The starting design was an 89-residue helical minibinder that lay against sirohydrochlorin cobaltochelatase mainly through its first two helices.

Target sequence: MTTSHQIILLAHGSSDPRWCETFEKLAAPTLSSVEHSAIAYMELAEPSLDAIISAGKANGTLNYTIVPLFLAAGRHLRKDVPAMIEQLESEHGVHIKLADPIGKNPQLGDAIRDVVLQELADTGS

Starting binder: MSEEEREEIRDAIESLEILIEILRIFERAPGRVPKRFFEALSAMAASNLMLEAMEELRRILERRGGGNAAEARREVEELVRKLEERLRQ

Computed backbone of the complex, before any changes:
Amino acid sequence: MTTSHQIILLAHGSSDPRWCETFEKLAAPTLSSVEHSAIAYMELAEPSLDAIISAGKANGTLNYTIVPLFLAAGRHLRKDVPAMIEQLESEHGVHIKLADPIGKNPQLGDAIRDVVLQELADTGS
Amino acid sequence: MSEEEREEIRDAIESLEILIEILRIFERAPGRVPKRFFEALSAMAASNLMLEAMEELRRILERRGGGNAAEARREVEELVRKLEERLRQ
């Protein structure tokens, strides 16, 4: 079965398993509710972007969107990730879109509001 | 220090300034940051420098009983000040 699109939640990666576990908890709602979503790490942890794209290509997926779970665009998103994308597109014959980091998404403000409202409800109940 | 190192410090400051604004929201209400939300913010680190900064902040807040948004904001502001000082050298 050919899938039309895969979403990749991207993290930096760390050799510290506590950090990776925390990222996985952050990603869990997306992984459980968005069909064809996955986690990838830039370095120091598995799976890599290459691993995810290789597996998806083997299953017929040609289109990917990377959503970086970062607060800010930095050197990684201005230079390193775009370079990785160009290489992966060439090597695998796929198309990869890079979304803005979550920190620049106005919907983050809505999430913060919801957390604040939940905390107020818990203390006022 | 190299221009690459300077760029990494500037990127970290940018991320920490966003964190400061988030903490100001929690400081106004309810005055604390849920531990799980702070951990989620930490998972969004985009560099080793940022990872180390968030882990150090976590340890400081745990020693102080955790969660106070004003305390967290002040610690992040101090970290930003130290990083800005490094850029002037």
């Amino acid at each position: 079965m050919t899938t039309s699109h895969q979403i990749i939640l991207l993290a930096h990666g760390s050799s510290d398993p506590r950090w990776c576990e925390t990222f996985e908890k952050l990603a869990a709602p997306t992984l459980s509710s968005v069909e064809h979503s996955a986690i990838a790490y830039m370095e120091l942890a598995e799976p890599s972007l290459d691993a995810i794209i290789s597996a998806g290509k083997a299953n017929g997926t040609l289109n990917y969107t990377i959503v970086p779970l970062f607060l800010a665009a930095g050197r990684h998103l201005r230079k390193d990730v775009p370079a990785m994308i160009e290489q992966l597109e060439s090597e695998h014959g796929v198309h990869i879109k890079l979304a803005d980091p979550i920190g620049k998404n106005p919907q983050l403000g809505d999430a913060i509001r919801d957390v604040v409202l939940q905390e107020l409800a818990d203390t006022g109940s | 220090m190299s221009e690459e190192e300077r760029e990494e410090i500037r990127d970290a400051i940018e991320s920490l300034e966003i964190l400061i604004e988030i903490l100001r929201i929690f400081e106004r209400a309810p005055g604390r940051v849920p531990k799980r939300f702070f951990e989620a913010l930490s998972a969004m680190a985009a560099s080793n420098l940022m990872l180390e900064a968030m882990e150090e902040l976590r340890r400081i807040l745990e020693r102080r009983g955790g969660g106070n948004a004003a305390e967290a904001r002040r610690e992040v502001e101090e970290l930003v000040r130290k990083l800005e000082e490094r850029l002037r050298q």

Helix 1 presented acidic side chains to target Arg75 and Arg78, and hydrophobic ones to the target helix bearing Ile112 and Val115. Helix 2 lay between target Phe23 and the target's Leu69–Leu71 loop, while helix 3 reached target Trp19. All structures and binding changes were computed by a predictive model, not measured. Below, mutated residues belong to the binder and their contact partners to the target. The baseline is the best design so far.

Step 1 made p.Ala46Gly in helix 2, where alanine rested on Phe70 and its backbone hydrogen-bonded to His76. Following this mutation, the target was predicted to be bound about as well as by the baseline, which stayed. Glycine kept the hydrogen bond, suggesting that the lost packing mattered little.

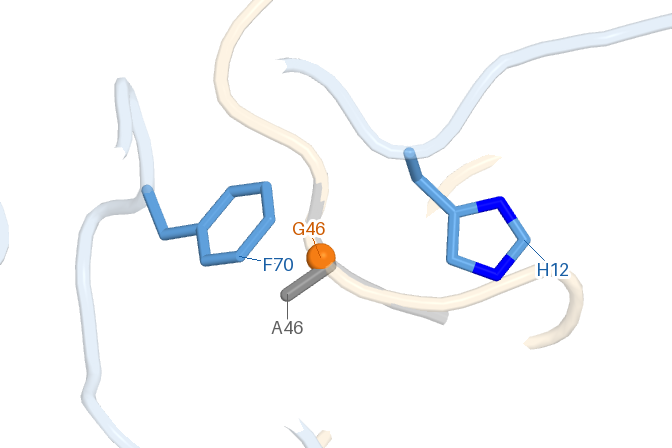
Close-up of p.Ala46Gly, with the old side chain gray, the new residue orange, and target His12 and Phe70 blue. These views use one predicted model apiece and draw its polar contacts as dashes; the text follows the consensus of the predictions, so the two can differ.

Step 2 made p.Pro34Val in the loop after helix 1, where proline touched Val115 and Glu119. If this went ahead, the baseline was expected to be much the better binder. The variant could not be placed reliably; proline's rigidity may have shaped the loop.

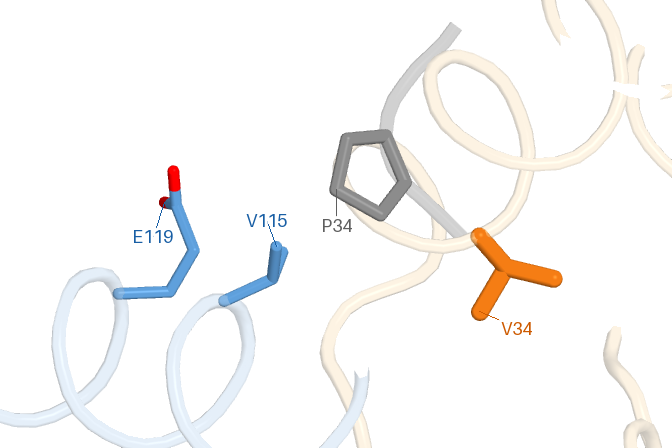
p.Pro34Val beside target Val115 and Glu119.

Step 3 combined p.Phe37Val, p.Leu41Pro and p.Asn48Tyr in helix 2. Phe37 had covered Ile112 and Val115, while Leu41 grazed Leu71 and Asn48 grazed His12. With these mutations, the modelled complex seemed far more loosely bound. Its arrangement was uncertain, and helix disruption by proline was one possible cause.

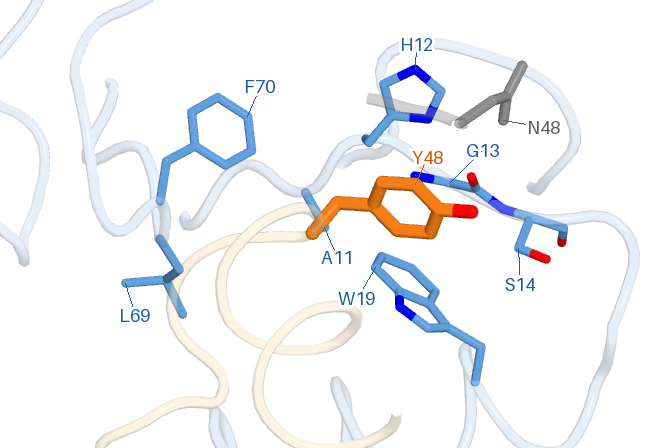
p.Asn48Tyr laid onto the baseline's pose, near target His12, Trp19 and Phe70.

Step 4 made p.Leu51Gln in helix 3, where leucine leaned on Trp19. This left predicted affinity about as it was, and the baseline stood. Glutamine still lay against Trp19, apparently an adequate substitute, and binder Glu14 gained a salt bridge to Arg78.

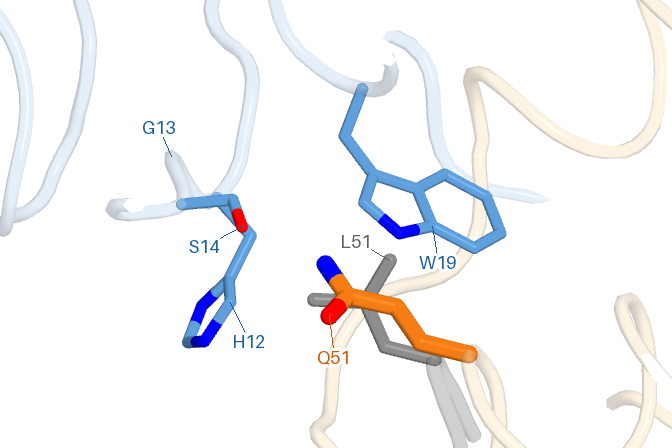
p.Leu51Gln beside target His12 and Trp19.

Step 5 combined p.Asp11Thr, p.Arg32Asn and p.Met44Val. Asp11 in helix 1 had paired with Arg78, loop residue Arg32 with Glu119, and Met44 in helix 2 had covered Leu69, Phe70 and Leu71. Afterwards, computed affinity was far lower. No dependable structure emerged, though removing two charges and shortening a hydrophobic side chain could each have contributed.

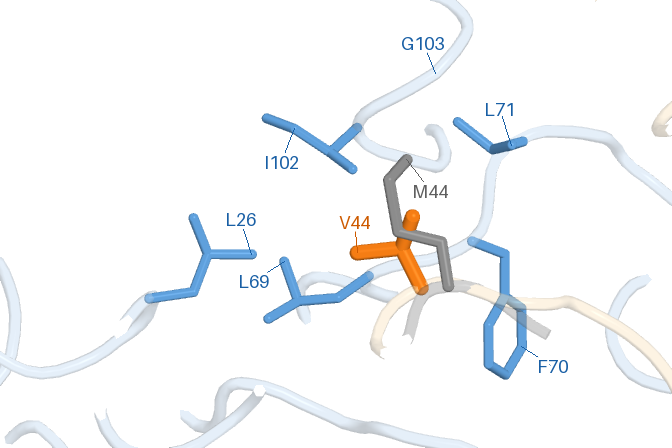
p.Met44Val among target Leu69, Phe70 and Leu71.

Step 6 made p.Arg32Met, p.Met44Arg and p.Asn48Ile, at residues facing Glu119, Leu69–Leu71 and His12 respectively. Following these, the target was predicted to be bound far worse than by the baseline. Contacts were unresolved, but arginine's charge probably suited the hydrophobic surroundings poorly.

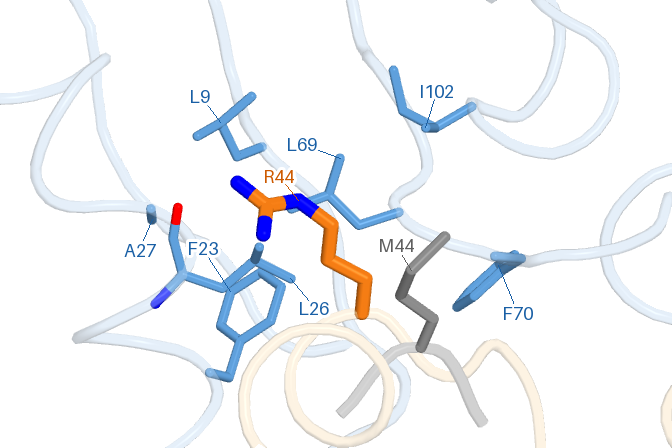
p.Met44Arg laid onto the baseline's pose, among target Phe23, Leu26 and Leu69.

Step 7 combined p.Ile22Leu, p.Ile25Tyr and p.Ala45Tyr. Both helix 1 isoleucines had touched Ile112, while Ala45 skimmed His12, Trp19 and Phe70. If these were adopted, the baseline was expected to bind far better than the variant. The model found no convincing fit, perhaps because the tyrosines lacked room.

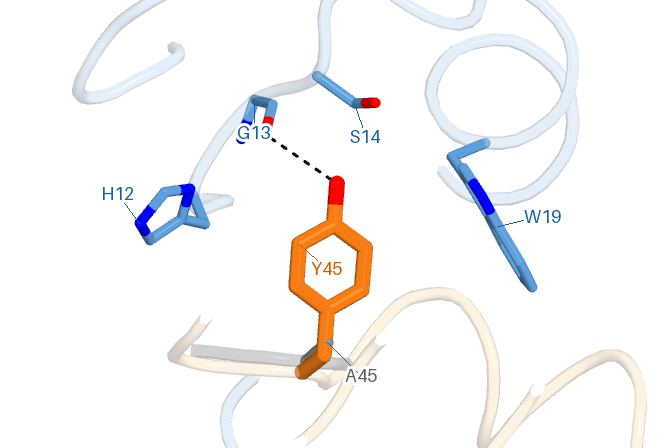
p.Ala45Tyr near target His12 and Trp19.

Step 8 made p.Pro34Asn, p.Leu41Lys and p.Ala43Val. Pro34 had met Val115 and Glu119, Leu41 had brushed Leu71, and Ala43 had sat against Thr22 and Phe23. With these, the predicted complex seemed much looser. Its geometry was unreliable, and losing the loop proline was again a plausible factor.

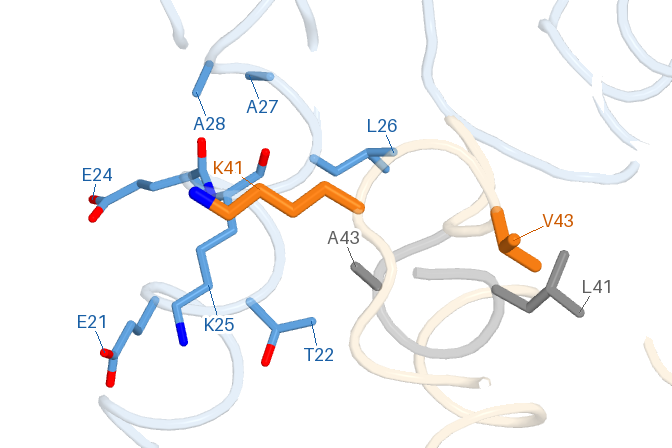
p.Ala43Val and p.Leu41Lys laid onto the baseline's pose, near target Thr22, Lys25 and Leu26.

Step 9 combined p.Glu8Asp, p.Ala43Leu and p.Met44Leu. Glu8 in helix 1 had no steady partner, Ala43 touched Thr22 and Phe23, and Met44 touched Leu69–Leu71. The set improved predicted affinity and became the baseline. Asp8 formed a salt bridge with Arg75, Leu43 added Trp19 and Leu26, and Leu44 reached Ile102 and made a backbone-to-backbone hydrogen bond with Leu71. Together these gains presumably outweighed the loss of binder Ala46's bond to His76.

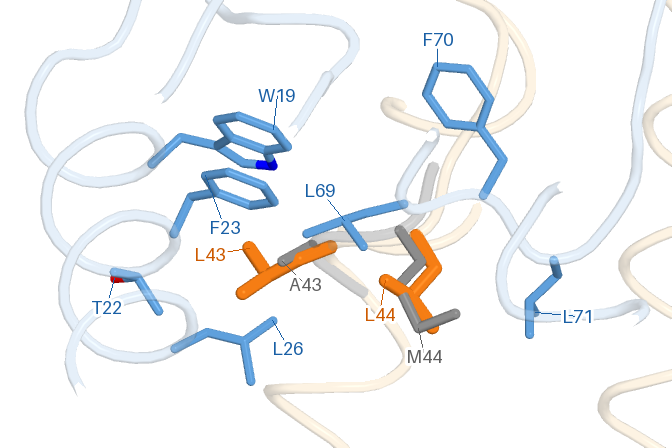
p.Met44Leu and p.Ala43Leu among target Trp19, Phe23, Leu26 and Leu71.

Step 10 made p.Glu7Gln, p.Pro34Ile and p.Ala46Met. Glu7 in helix 1 had paired with Arg78 and Lys79, Pro34 had touched Val115 and Glu119, and Ala46 had touched Phe70. After these, predicted affinity was much lower. Without a trustworthy placement, the effects of lost charge, lost proline and added bulk could not be separated.

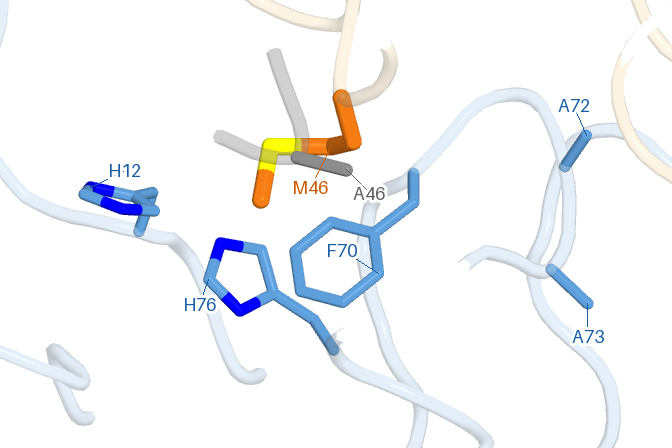
p.Ala46Met near target Phe70 and His76.

Step 11 combined p.Asp11Val, p.Ile22Leu and p.Leu41Lys. Asp11 had engaged Gly74, the Arg75 backbone and Arg78; Ile22 had met Ile112, and Leu41 had grazed Leu71. Following these, the target was predicted to be bound far less well. No clear binding mode emerged, though valine's inability to make aspartate's polar bonds may have mattered.

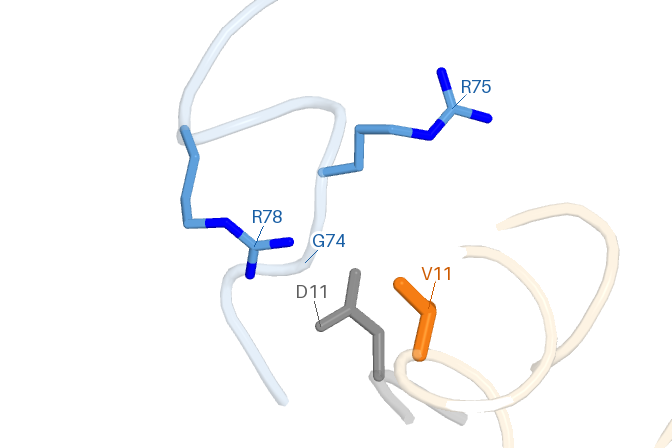
p.Asp11Val laid onto the baseline's pose, beside target Gly74, Arg75 and Arg78.

Step 12 made p.Ala46Gly, p.Leu51Glu and p.Glu55Arg. Ala46 had rested on Phe70 and Leu51 on Trp19, while Glu55 in helix 3 had no stable contact. If these went ahead, the baseline was expected to remain the better binder. Gly46 and Glu51 only brushed the target, Arg55 found no partner, and binder Glu39 left Thr22. Thinner packing overall was a likely cause, although glycine alone had been tolerated earlier.

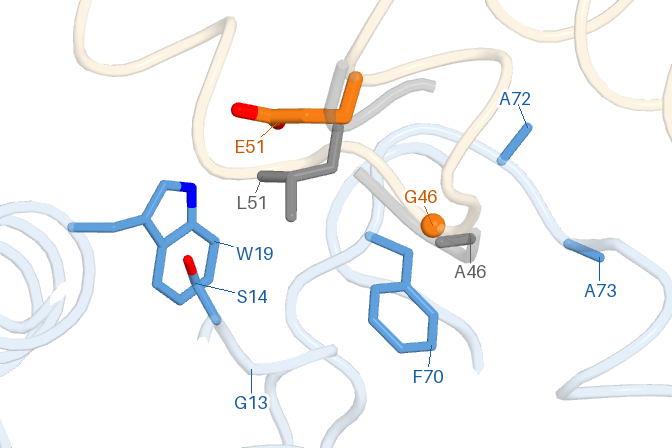
p.Ala46Gly and p.Leu51Glu near target Trp19 and Phe70.

Step 13 combined p.Ile25Leu, p.Phe37Arg and p.Ser47Thr. Ile25 and Phe37 had shared Ile112, Phe37 had also covered Val115, and Ser47 in helix 2 had skimmed His12. With these, the modelled complex seemed far more loosely bound. Its orientation was unresolved; arginine on a hydrophobic patch was a plausible liability.

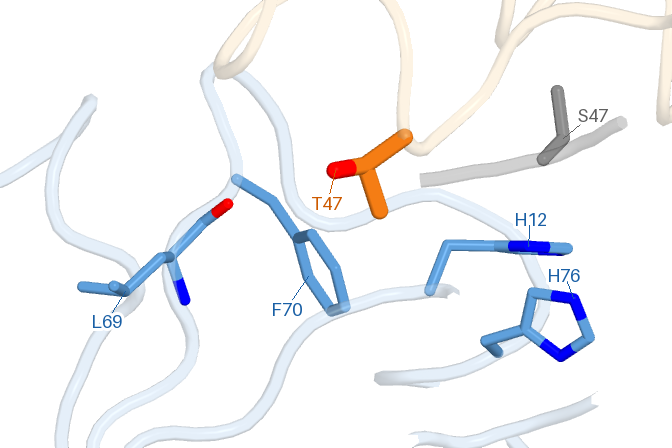
p.Ser47Thr laid onto the baseline's pose, near target His12, Leu69 and Phe70.

Step 14 made p.Ser42Val in helix 2, where serine now had no steady contact. This greatly improved predicted affinity and was carried forward. Valine settled against Trp19, probably giving the indole ring a better nonpolar partner. Binder Glu39 gained bonds to Thr22 and Lys25, and binder Ala45 met Leu71, although neighbouring residues lost some packing against Trp19 and Phe70.

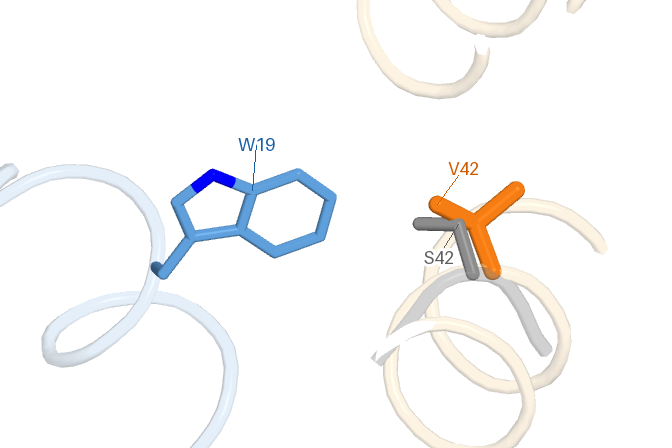
p.Ser42Val beside target Trp19.

Step 15 made p.Asn48Thr, where asparagine now touched Phe70 and hydrogen-bonded to the Ala72 backbone. After this, computed affinity was lower. Threonine kept the Phe70 contact but missed the hydrogen bond in this setting, which may explain the decline.

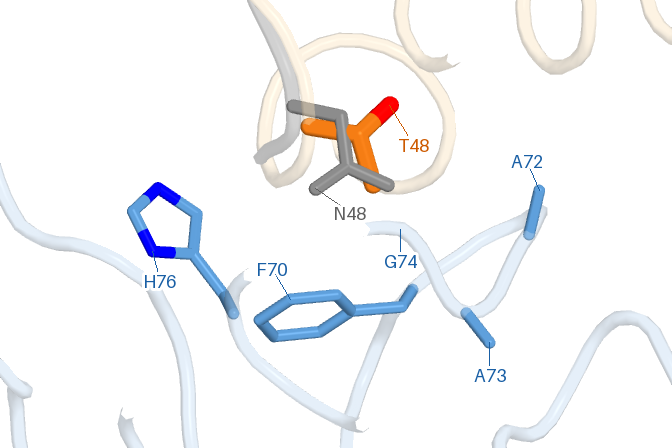
p.Asn48Thr beside target Phe70 and Ala72.

Step 16 combined p.Pro30Ser, p.Leu43Ala and p.Asn48Thr. Pro30, ending helix 1, had touched Glu119 and Leu120; Leu43 had touched Thr22, Phe23 and Leu26; and Asn48 had engaged Phe70 and Ala72. Following these, the target was predicted to be bound better, and all three entered the baseline. Ser30 made only glancing contact and Ala43 kept just Phe23, but Thr48 now bonded to the Ala72 backbone, and binder Leu44 gained Leu26, Phe70 and Ile102. The smaller alanine may have let helix 2 settle differently, though no variant isolated that effect.

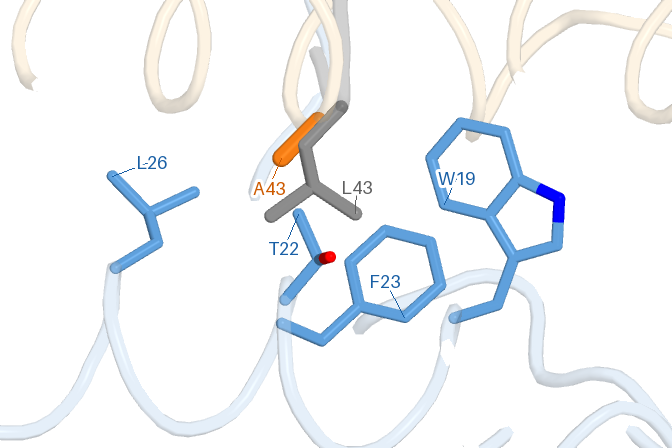
p.Leu43Ala among target Trp19, Thr22, Phe23 and Leu26.

Step 17 made p.Arg32Ala, p.Thr48Trp and p.Arg58His. Arg32 had grazed Glu119, Thr48 had bonded to Ala72, and Arg58 in helix 3 had lain against Arg18 and Trp19, hydrogen-bonding to Thr22 and the Arg18 backbone. If these were adopted, the baseline was expected to be the better binder by far. Trp48 made extensive contacts around Phe70 and His76, but His58 lacked arginine's hydrogen bonds, and binder Glu7 and Asp11 lost their salt bridges to Arg78. The bulky ring may have shifted the interface at their expense.

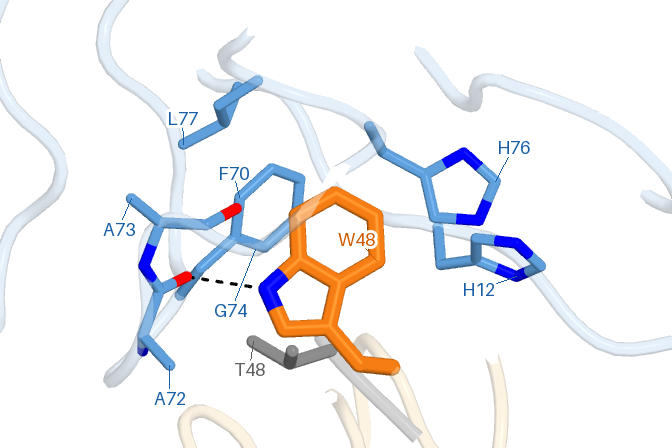
p.Thr48Trp among target Phe70, Ala72, Ala73 and His76.

The best design came from step 16 and carried p.Glu8Asp, p.Pro30Ser, p.Ser42Val, p.Met44Leu and p.Asn48Thr. It was predicted to bind far better than the start, with a confidently modelled interface.

Final binder: MSEEEREDIRDAIESLEILIEILRIFERASGRVPKRFFEALVALAASTLMLEAMEELRRILERRGGGNAAEARREVEELVRKLEERLRQ

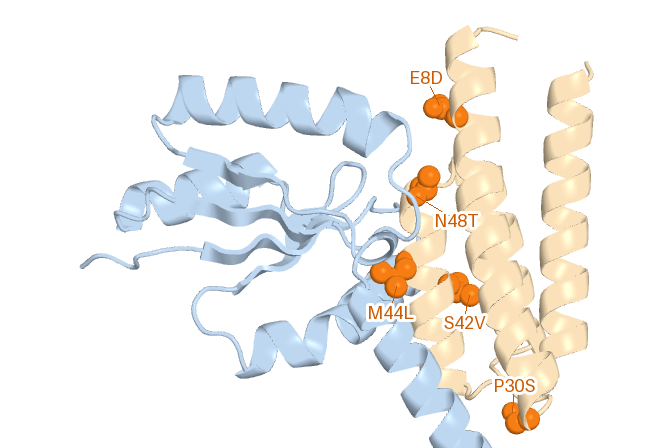
The final complex, with the target pale blue, the binder pale orange, and side chains that differ from the start as orange spheres.

Overall, the predictions favored acidic residues at binder positions 7, 8 and 11, facing target Arg75, Arg78 and Lys79. They favored hydrophobic residues at 22, 25, 26 and 37, plus proline at 34, against the target helix around Ile112 and Val115. On helix 2, the clearest gain was valine at 42 against target Trp19. The preferred combination also placed alanine at 43, leucine at 44 in the target's hydrophobic pocket, and small hydrogen-bonding side chains at 47 and 48 against the target backbone, with binder Arg58 adding bonds from helix 3. The predictions disfavored replacing binder Pro34 and, judging only from combined mutations, removing the helix 1 acids, putting charge at 37, 41 or 44, introducing proline into helix 2, or placing large aromatics at 25, 45 or 48.